Nanobody replacements against a hemin receptor

The target is a hemin receptor from Bacteroidota, possibly just one domain of it.

Target sequence: MNAQQIRLVQETWSRTLSLDNDPGEIFYSELFTLAPELRQLFVHDMREQSRKFTSMITFLAFKLDRLEEVMQDAADLGKRHKAYKVPEVSYDSVYQALINTLHKVLGDEWNAETESDWHEIYLQLSQAMQSVEA

Starting nanobody, numbered sequentially along the chain: QVQLVESGGGSAQPGGSLRLSCAVSGSDGILLHIGWFRQAPGKQRELVARIFSSLERTNYADSVKGRFTISRDNGWNTVYLQSNSLKPEDSAVYYCNVLVFTTETFEIPIYWGQGTQVTVSS

The two are predicted to dock like this:
């Protein structure tokens, strides 16, 4: 990804962080609509879980220009997370829920360029997240 | 720990101009966006202008488009609102705010300034 694509992802994500609605809450609502069976995997405080999701996506979006360093830090964090019983989820369902969230929040600002850039980022992020879980 | 201090408010005649400034200090996270909001007596606080850090794109309320311009200095230490062609309905307390991602705590706090009064005579 080039710098302009990274900045577009960062800015579109920043737009979702405006106002009172936590995009993480929208994400989990979309995820449970797409895959209701996943609800049983999330037995903790959903408000806190939603904030953690939002912070994680924010972190990854704003560190994209240093992706290799971020993935090493995420791998180190993943070793500590094995003590915290991280729920298993389908990455296809996660991607679609994220895209639905972005589309819902961004409205007319969601377009083919934005979708393509987010798709490329998601492929890189999901590949890195799968390696952390291993 | 982020502190925002507005200045540049005051009185103006209709058609006049004011330049508002927001000094930003104590930022130790990733700046996401900075905005100007305003609140007139008996009304809800409303967005006036916002600038995003990544592409520096801007949003403006319809009521100020073409009259107000948001900008920043090179270091994002000061954000400005150039308010031209002022109208009596622009009278309000103007607040700046900033959204920051704090990587150490994994939080996304919003910080507000104390506000600066703008009064446009009728």
């Amino acid at each position: 990804m080039n710098a302009q694509q990274i900045r577009l992802v960062q800015e579109t994500w920043s737009r979702t962080l405006s106002l009172d609605n936590d995009p993480g809450e929208i994400f989990y609502s979309e995820l449970f609509t797409l895959a209701p069976e996943l609800r049983q995997l999330f037995v903790h405080d959903m408000r806190e879980q939603s904030r953690k999701f939002t912070s994680m996506i924010t972190f990854l979006a704003f560190k994209l220009d240093r992706l290799e360093e971020v993935m090493q830090d995420a791998a180190d964090l993943g070793k500590r997370h094995k003590a915290y019983k991280v729920p298993e989820v389908s990455y296809d369902s996660v991607y679609q829920a994220l895209i639905n969230t972005l589309h819902k929040v961004l409205g007319d600002e969601w377009n083919a360029e934005t979708e393509s850039d987010w798709h490329e980022i998601y492929l890189q992020l999901s590949q890195a997240m799968q390696s952390v879980e291993a | 720990q982020v502190q925002l201090v507005e200045s540049g408010g005051g009185s103006a005649q209709p058609g006049g101009s004011l330049r508002l400034s927001c000094a930003v200090s104590g930022s130790d996270g990733i700046l996401l966006h900075i905005g100007w909001f305003r609140q007139a007596p008996g009304k809800q606080r409303e967005l006036v202008a916002r600038i995003f850090s990544s592409l520096e794109r801007t949003n403006y309320a319809d009521s100020v488009k073409g009259r107000f311009t948001i900008s920043r200095d090179n270091g994002w230490n000061t954000v400005y609102l150039q308010s031209n062609s002022l109208k009596p309905e622009d009278s309000a307390v103007y607040y700046c705010n900033v959204l920051v991602f704090t990587t150490e705590t994994f939080e996304i706090p919003i910080y507000w300034g104390q506000g600066t009064q703008v009064t446009v005579s009728s």

All structures and changes in binding described here were predicted, and none was measured.

The first step was L55→R in the binder's CDR2, where leucine lay against target R7, L8 and E11 and hydrogen-bonded to E11 through its backbone. The replacement was predicted to weaken binding greatly. No reliable bound arrangement emerged. A positive charge beside target R7 may have been awkward in this particular design, but that is only a guess.

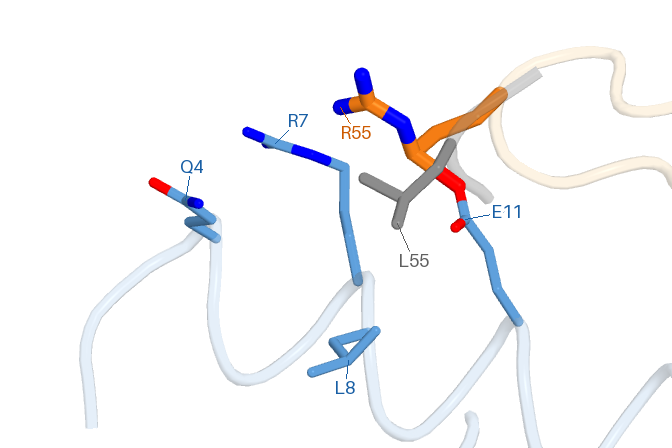
L55→R near target R7, L8 and E11, with the old side chain gray, the new one orange and target residues blue. Dashes in these pictures mark polar contacts in a single prediction; the text follows the consensus of the predictions, so the two can differ.

Step two combined L55→Y with F101→W and F106→L in CDR3. Binder F101 touched target S55, T58 and F59, while F106 touched target S55, M56 and F59 and made a backbone hydrogen bond to S55. The variant scored far below the starting design. Its placement was uncertain, and although the larger rings may have crowded the interface, no single replacement could be blamed.

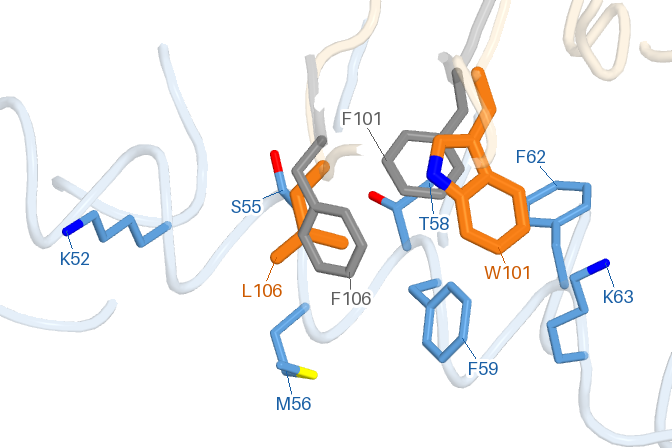
F106→L and F101→W overlaid on the earlier pose, near target S55, M56, T58 and F59.

Step three changed that same binder phenylalanine alone, F106→M. The modelled interaction got stronger, making this the best design so far. Methionine kept the backbone bond and the contacts with target S55 and F59 but gave up M56, and binder F101 lost touch with target S55. A flexible hydrophobic chain may fit here more easily than a rigid ring, though the contacts alone do not explain the gain.

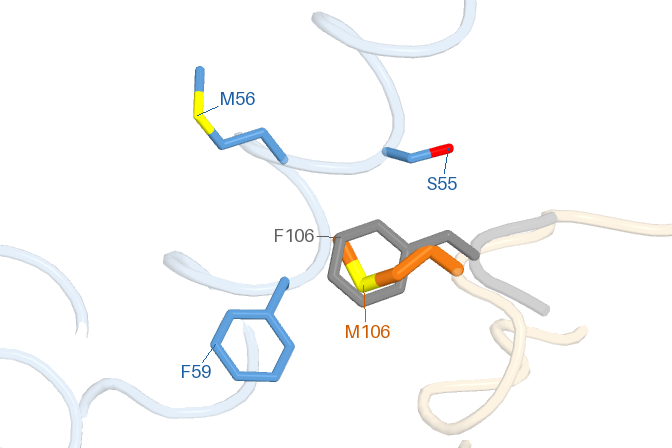
F106→M beside target S55, M56 and F59.

With M106 carried forward, step four repeated L55→R, removing the leucine that met target R7, L8 and E11. This was expected to hurt badly. Once again the nanobody could not be placed with confidence.

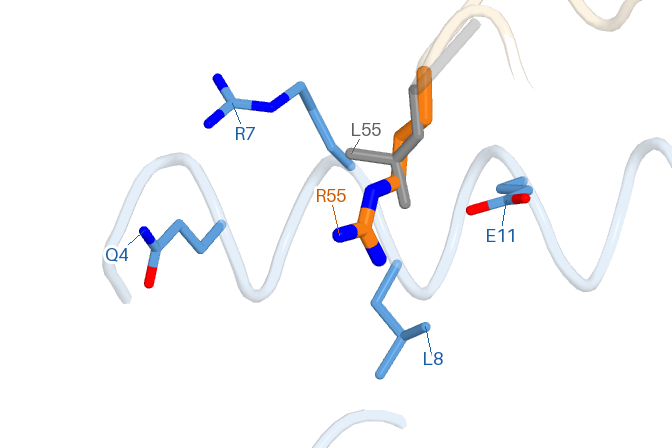
L55→R beside target Q4, R7, L8 and E11.

Step five made R50→Y, M106→W and I108→S in the binder. R50 had contacted target S18, M106 target S55 and F59, and I108 target L17, T54 and T58. The set was computed to be strongly unfavorable. There was no dependable complex to inspect, but tryptophan may have been too bulky, or serine too small and polar to cover target L17.

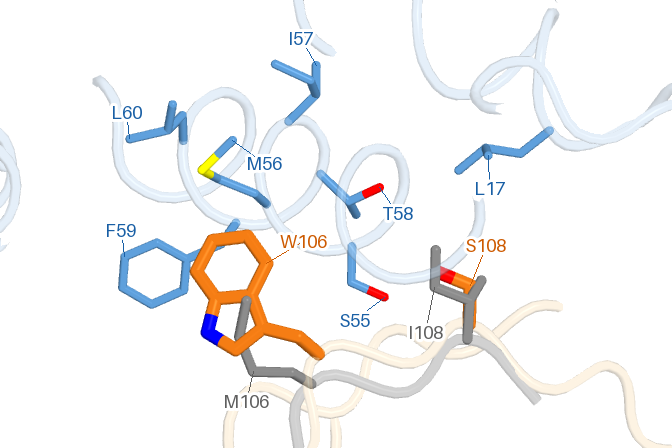
M106→W and I108→S overlaid on the earlier pose, near target L17, S55, T58 and F59.

Step six paired F52→Y and R57→G in CDR2. The phenylalanine rested on target E11, S14 and R15, and the arginine against E11. Together they were predicted to strengthen binding, and both joined the best design so far. Tyrosine kept the same partners, while G57 hydrogen-bonded to E11 through its backbone. A hydroxyl may suit this polar patch, and glycine may let the loop turn toward the glutamate, but their contributions were not separated.

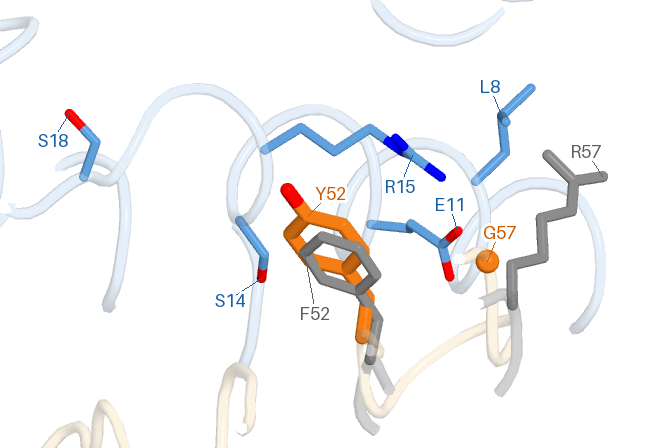
F52→Y and R57→G near target E11, S14 and R15.

In step seven came Y52→D, N97→D and M106→A. Binder Y52 covered target E11, S14 and R15, N97 had no lasting target contact, and M106 met target S55 and F59. The modelled interaction became much weaker. No convincing pose was found, plausibly because large contacting side chains were shortened and an acid was brought near target E11.

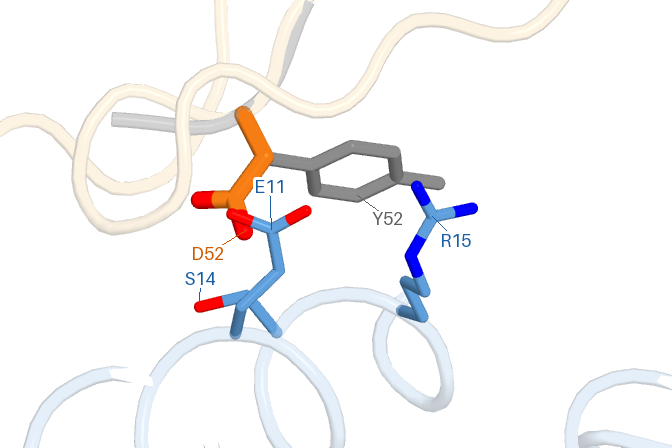
Y52→D overlaid on the earlier pose, near target E11, S14 and R15.

Step eight tried I30→M in CDR1, where isoleucine leaned on target F62, and T58→D in CDR2, where threonine only grazed target R15. The pair scored far below the best design so far. The binding geometry was unresolved, so nothing showed whether the changed hydrophobic shape or the added charge was responsible.

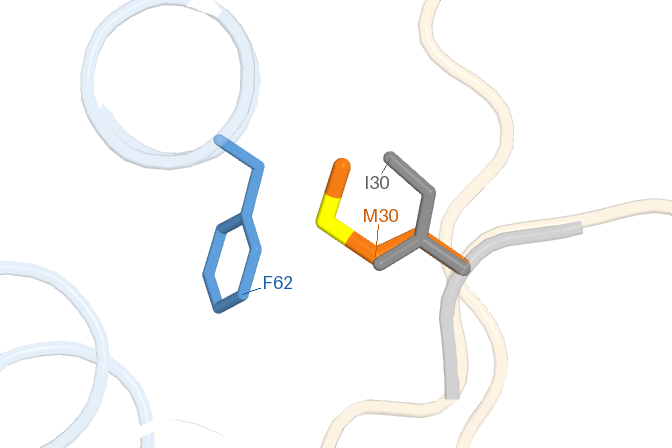
I30→M overlaid on the earlier pose, beside target F62.

Step nine took Y52→G with L55→I, altering the binder residues that together spanned target R7, L8, E11, S14 and R15. A large weakening of binding was predicted. The model settled on no trustworthy complex. Losing the whole ring is a likely cause, although isoleucine's branching near the backbone could also have disturbed the loop.

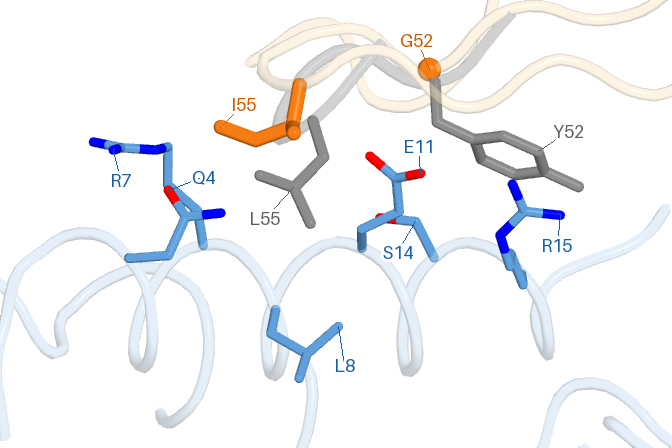
L55→I and Y52→G overlaid on the earlier pose, near target R7, L8, E11, S14 and R15.

Step ten introduced S54→A, V100→T and T105→Y. Binder S54 touched target R7, Q10 and E11 and hydrogen-bonded to Q10, whereas the CDR3 residues had no steady target partners. The combination was expected to help and became the best design so far. Alanine retained contact with Q10 and E11 without the hydrogen bond, and T100 and Y105 still made no steady contact. Elsewhere, binder F101 regained target S55, T103 reached target F59, and N59 lost a hydrogen bond to target R15. CDR3 may have settled differently, but the gain cannot be assigned to one replacement.

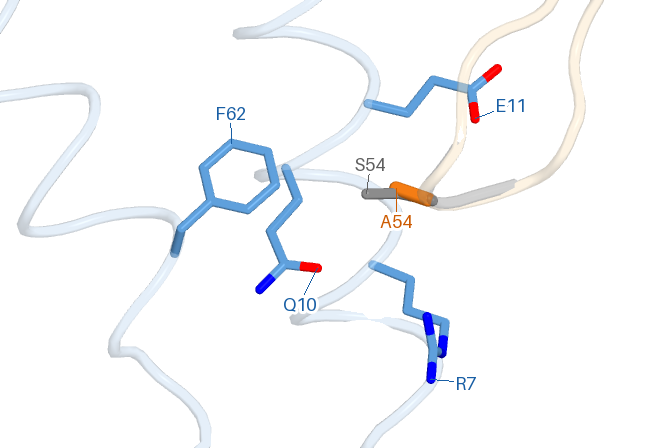
S54→A near target R7, Q10 and E11.

Step eleven applied L55→R, E56→G and I110→N to that design. Binder L55 still met target R7, L8 and E11, E56 bonded to E11 through its backbone, and I110 rested on target L19. Predicted binding stayed about level, so none was kept. R55 preserved the leucine's contacts, both backbone bonds survived, and N110 only brushed L19. Close packing by residue 110 therefore seemed dispensable in this combination.

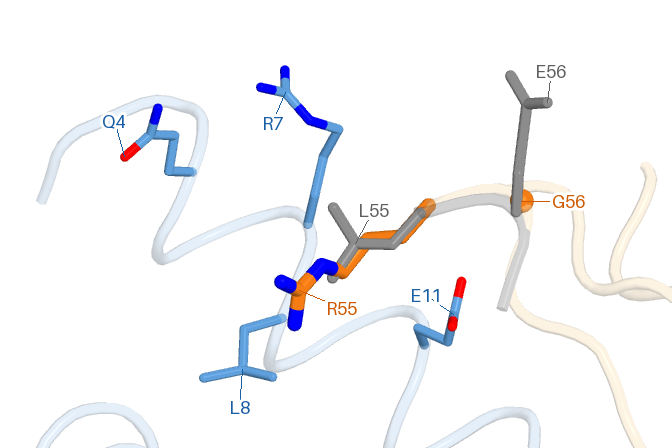
L55→R and E56→G near target R7, L8 and E11.

Step twelve isolated L55→R at the same site beside target R7, L8 and E11. It scored about even with the best design so far, and leucine stayed. Arginine held those contacts and the backbone bond, perhaps using the hydrocarbon part of its chain as leucine did. The replacements adopted since step four had apparently made it tolerable, so an outcome can depend on the rest of the binder.

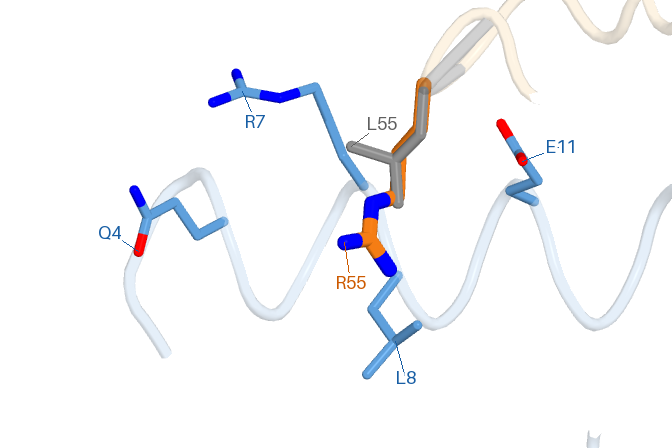
L55→R with target Q4, R7, L8 and E11.

Step thirteen coupled L55→R with I108→L, whose isoleucine now contacted only target L17. The modelled interaction was essentially unchanged, and neither was adopted. R55 behaved as before and L108 still lay on L17, suggesting that either of these similarly sized hydrophobic residues could serve.

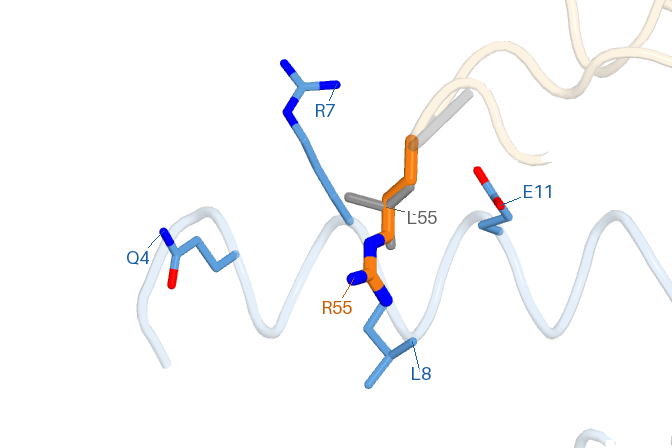
L55→R among target Q4, R7, L8 and E11.

Step fourteen brought Y52→I, L99→G and I108→M. Binder Y52 lay across target E11, S14 and R15, and both L99 and I108 pressed on target L17. This was computed to be very unfavorable. No credible bound structure resulted. Removing the flat ring while thinning the hydrophobic cover over L17 could account for that.

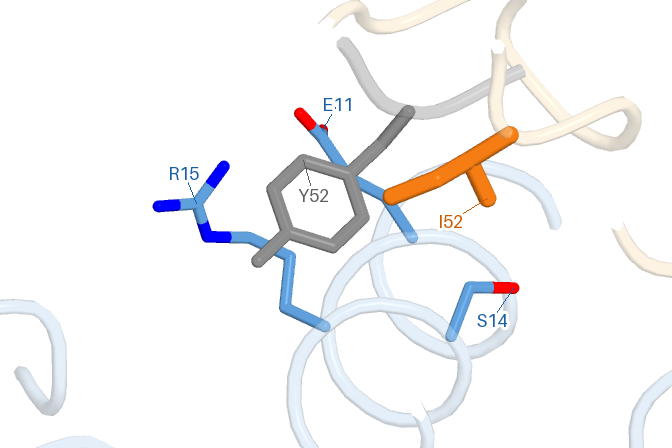
Y52→I near target E11, S14 and R15.

Step fifteen was Y52→R alone, replacing the ring over target E11, S14 and R15. It was predicted to weaken binding sharply. Arginine kept those partners and formed a salt bridge with E11, but it put a positive charge close to R15, and binder I108 lost contact with target L17. Repulsion and the missing ring probably outweighed the salt bridge. A neutral aromatic seems better suited to lying between opposite charges.

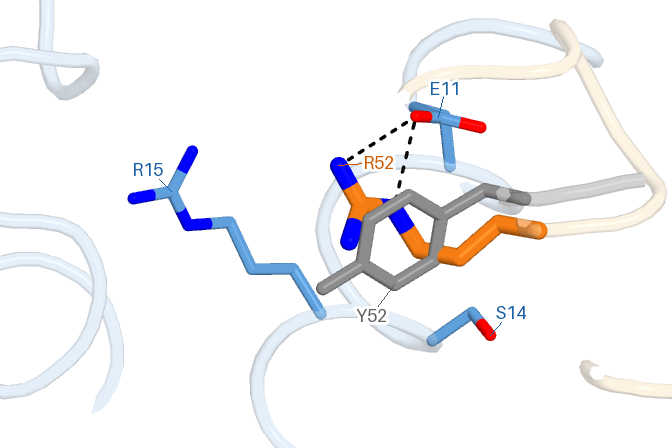
Y52→R beside target E11, S14 and R15.

Step sixteen tested E56→G by itself, at a binder residue whose backbone bonded to target E11. The computed effect was about neutral, and glutamate was retained. Glycine made the same bond, as might be expected of a contact that needs no side chain.

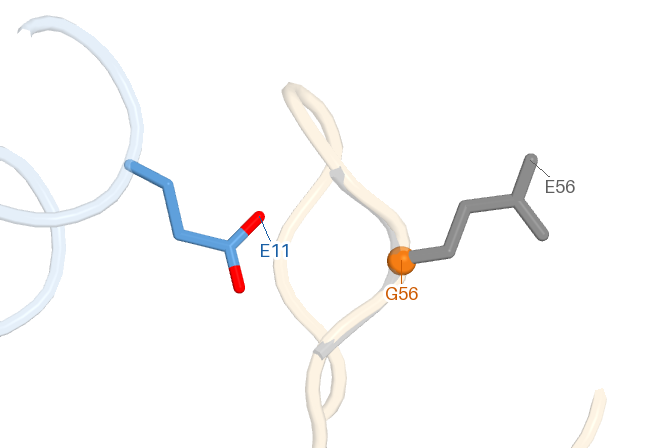
E56→G next to target E11.

Step seventeen was A54→D, where the binder's alanine nestled against target Q10 and E11. The variant scored far below the best design so far. Its position on the target was uncertain. Serine and alanine had both fitted here, so the likely trouble was a larger, negatively charged group next to E11.

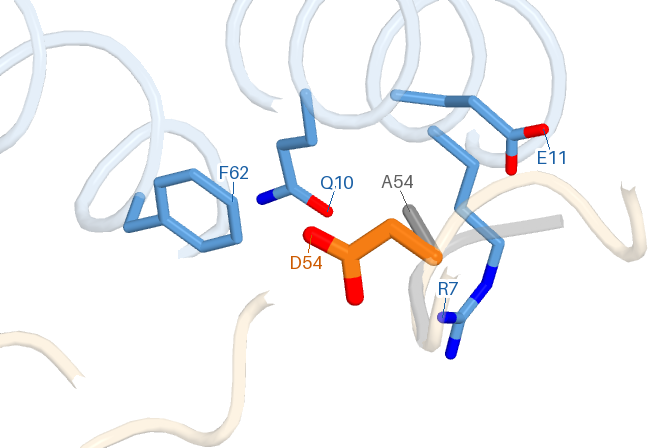
A54→D overlaid on the earlier pose, near target R7, Q10 and E11.

The best design overall came from step ten and carried F52→Y, S54→A, R57→G, V100→T, T105→Y and F106→M. It was predicted to bind far more strongly than the start, with a confidently modelled interface.

Final sequence: QVQLVESGGGSAQPGGSLRLSCAVSGSDGILLHIGWFRQAPGKQRELVARIYSALEGTNYADSVKGRFTISRDNGWNTVYLQSNSLKPEDSAVYYCNVLTFTTEYMEIPIYWGQGTQVTVSS

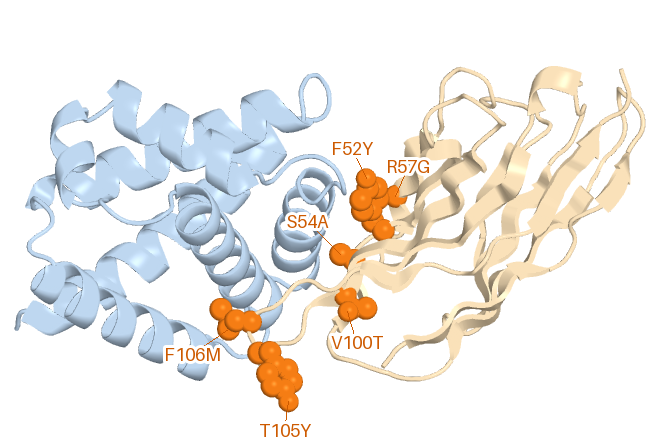
The whole final complex, with the target pale blue, the binder pale orange and side chains that differ from the start as orange spheres.

Against the target helix bearing E11, the predictions favor a neutral aromatic at binder position 52, a small uncharged residue at 54, and backbone hydrogen bonds to E11 from positions 55 to 57. Leucine was the dependable choice at 55, with arginine tolerated only in the later design.

Elsewhere the modelled interface relies largely on hydrophobic side chains. Binder I30 and L32 meet target F62, F101 and M106 cover target S55 and F59, and L99 and I108 cover target L17, with leucine also acceptable at 108. Binder H33 hydrogen-bonds to the backbone of target L17, while F37, I110 and W112 surround target L19.

The clearest things to avoid are arginine at binder 52 and aspartate at 54, even where a new charge offers a salt bridge, as arginine did. The predictions also disfavored stripping down the side chains at 52, 99, 106 and 108, though that evidence came only from combined replacements.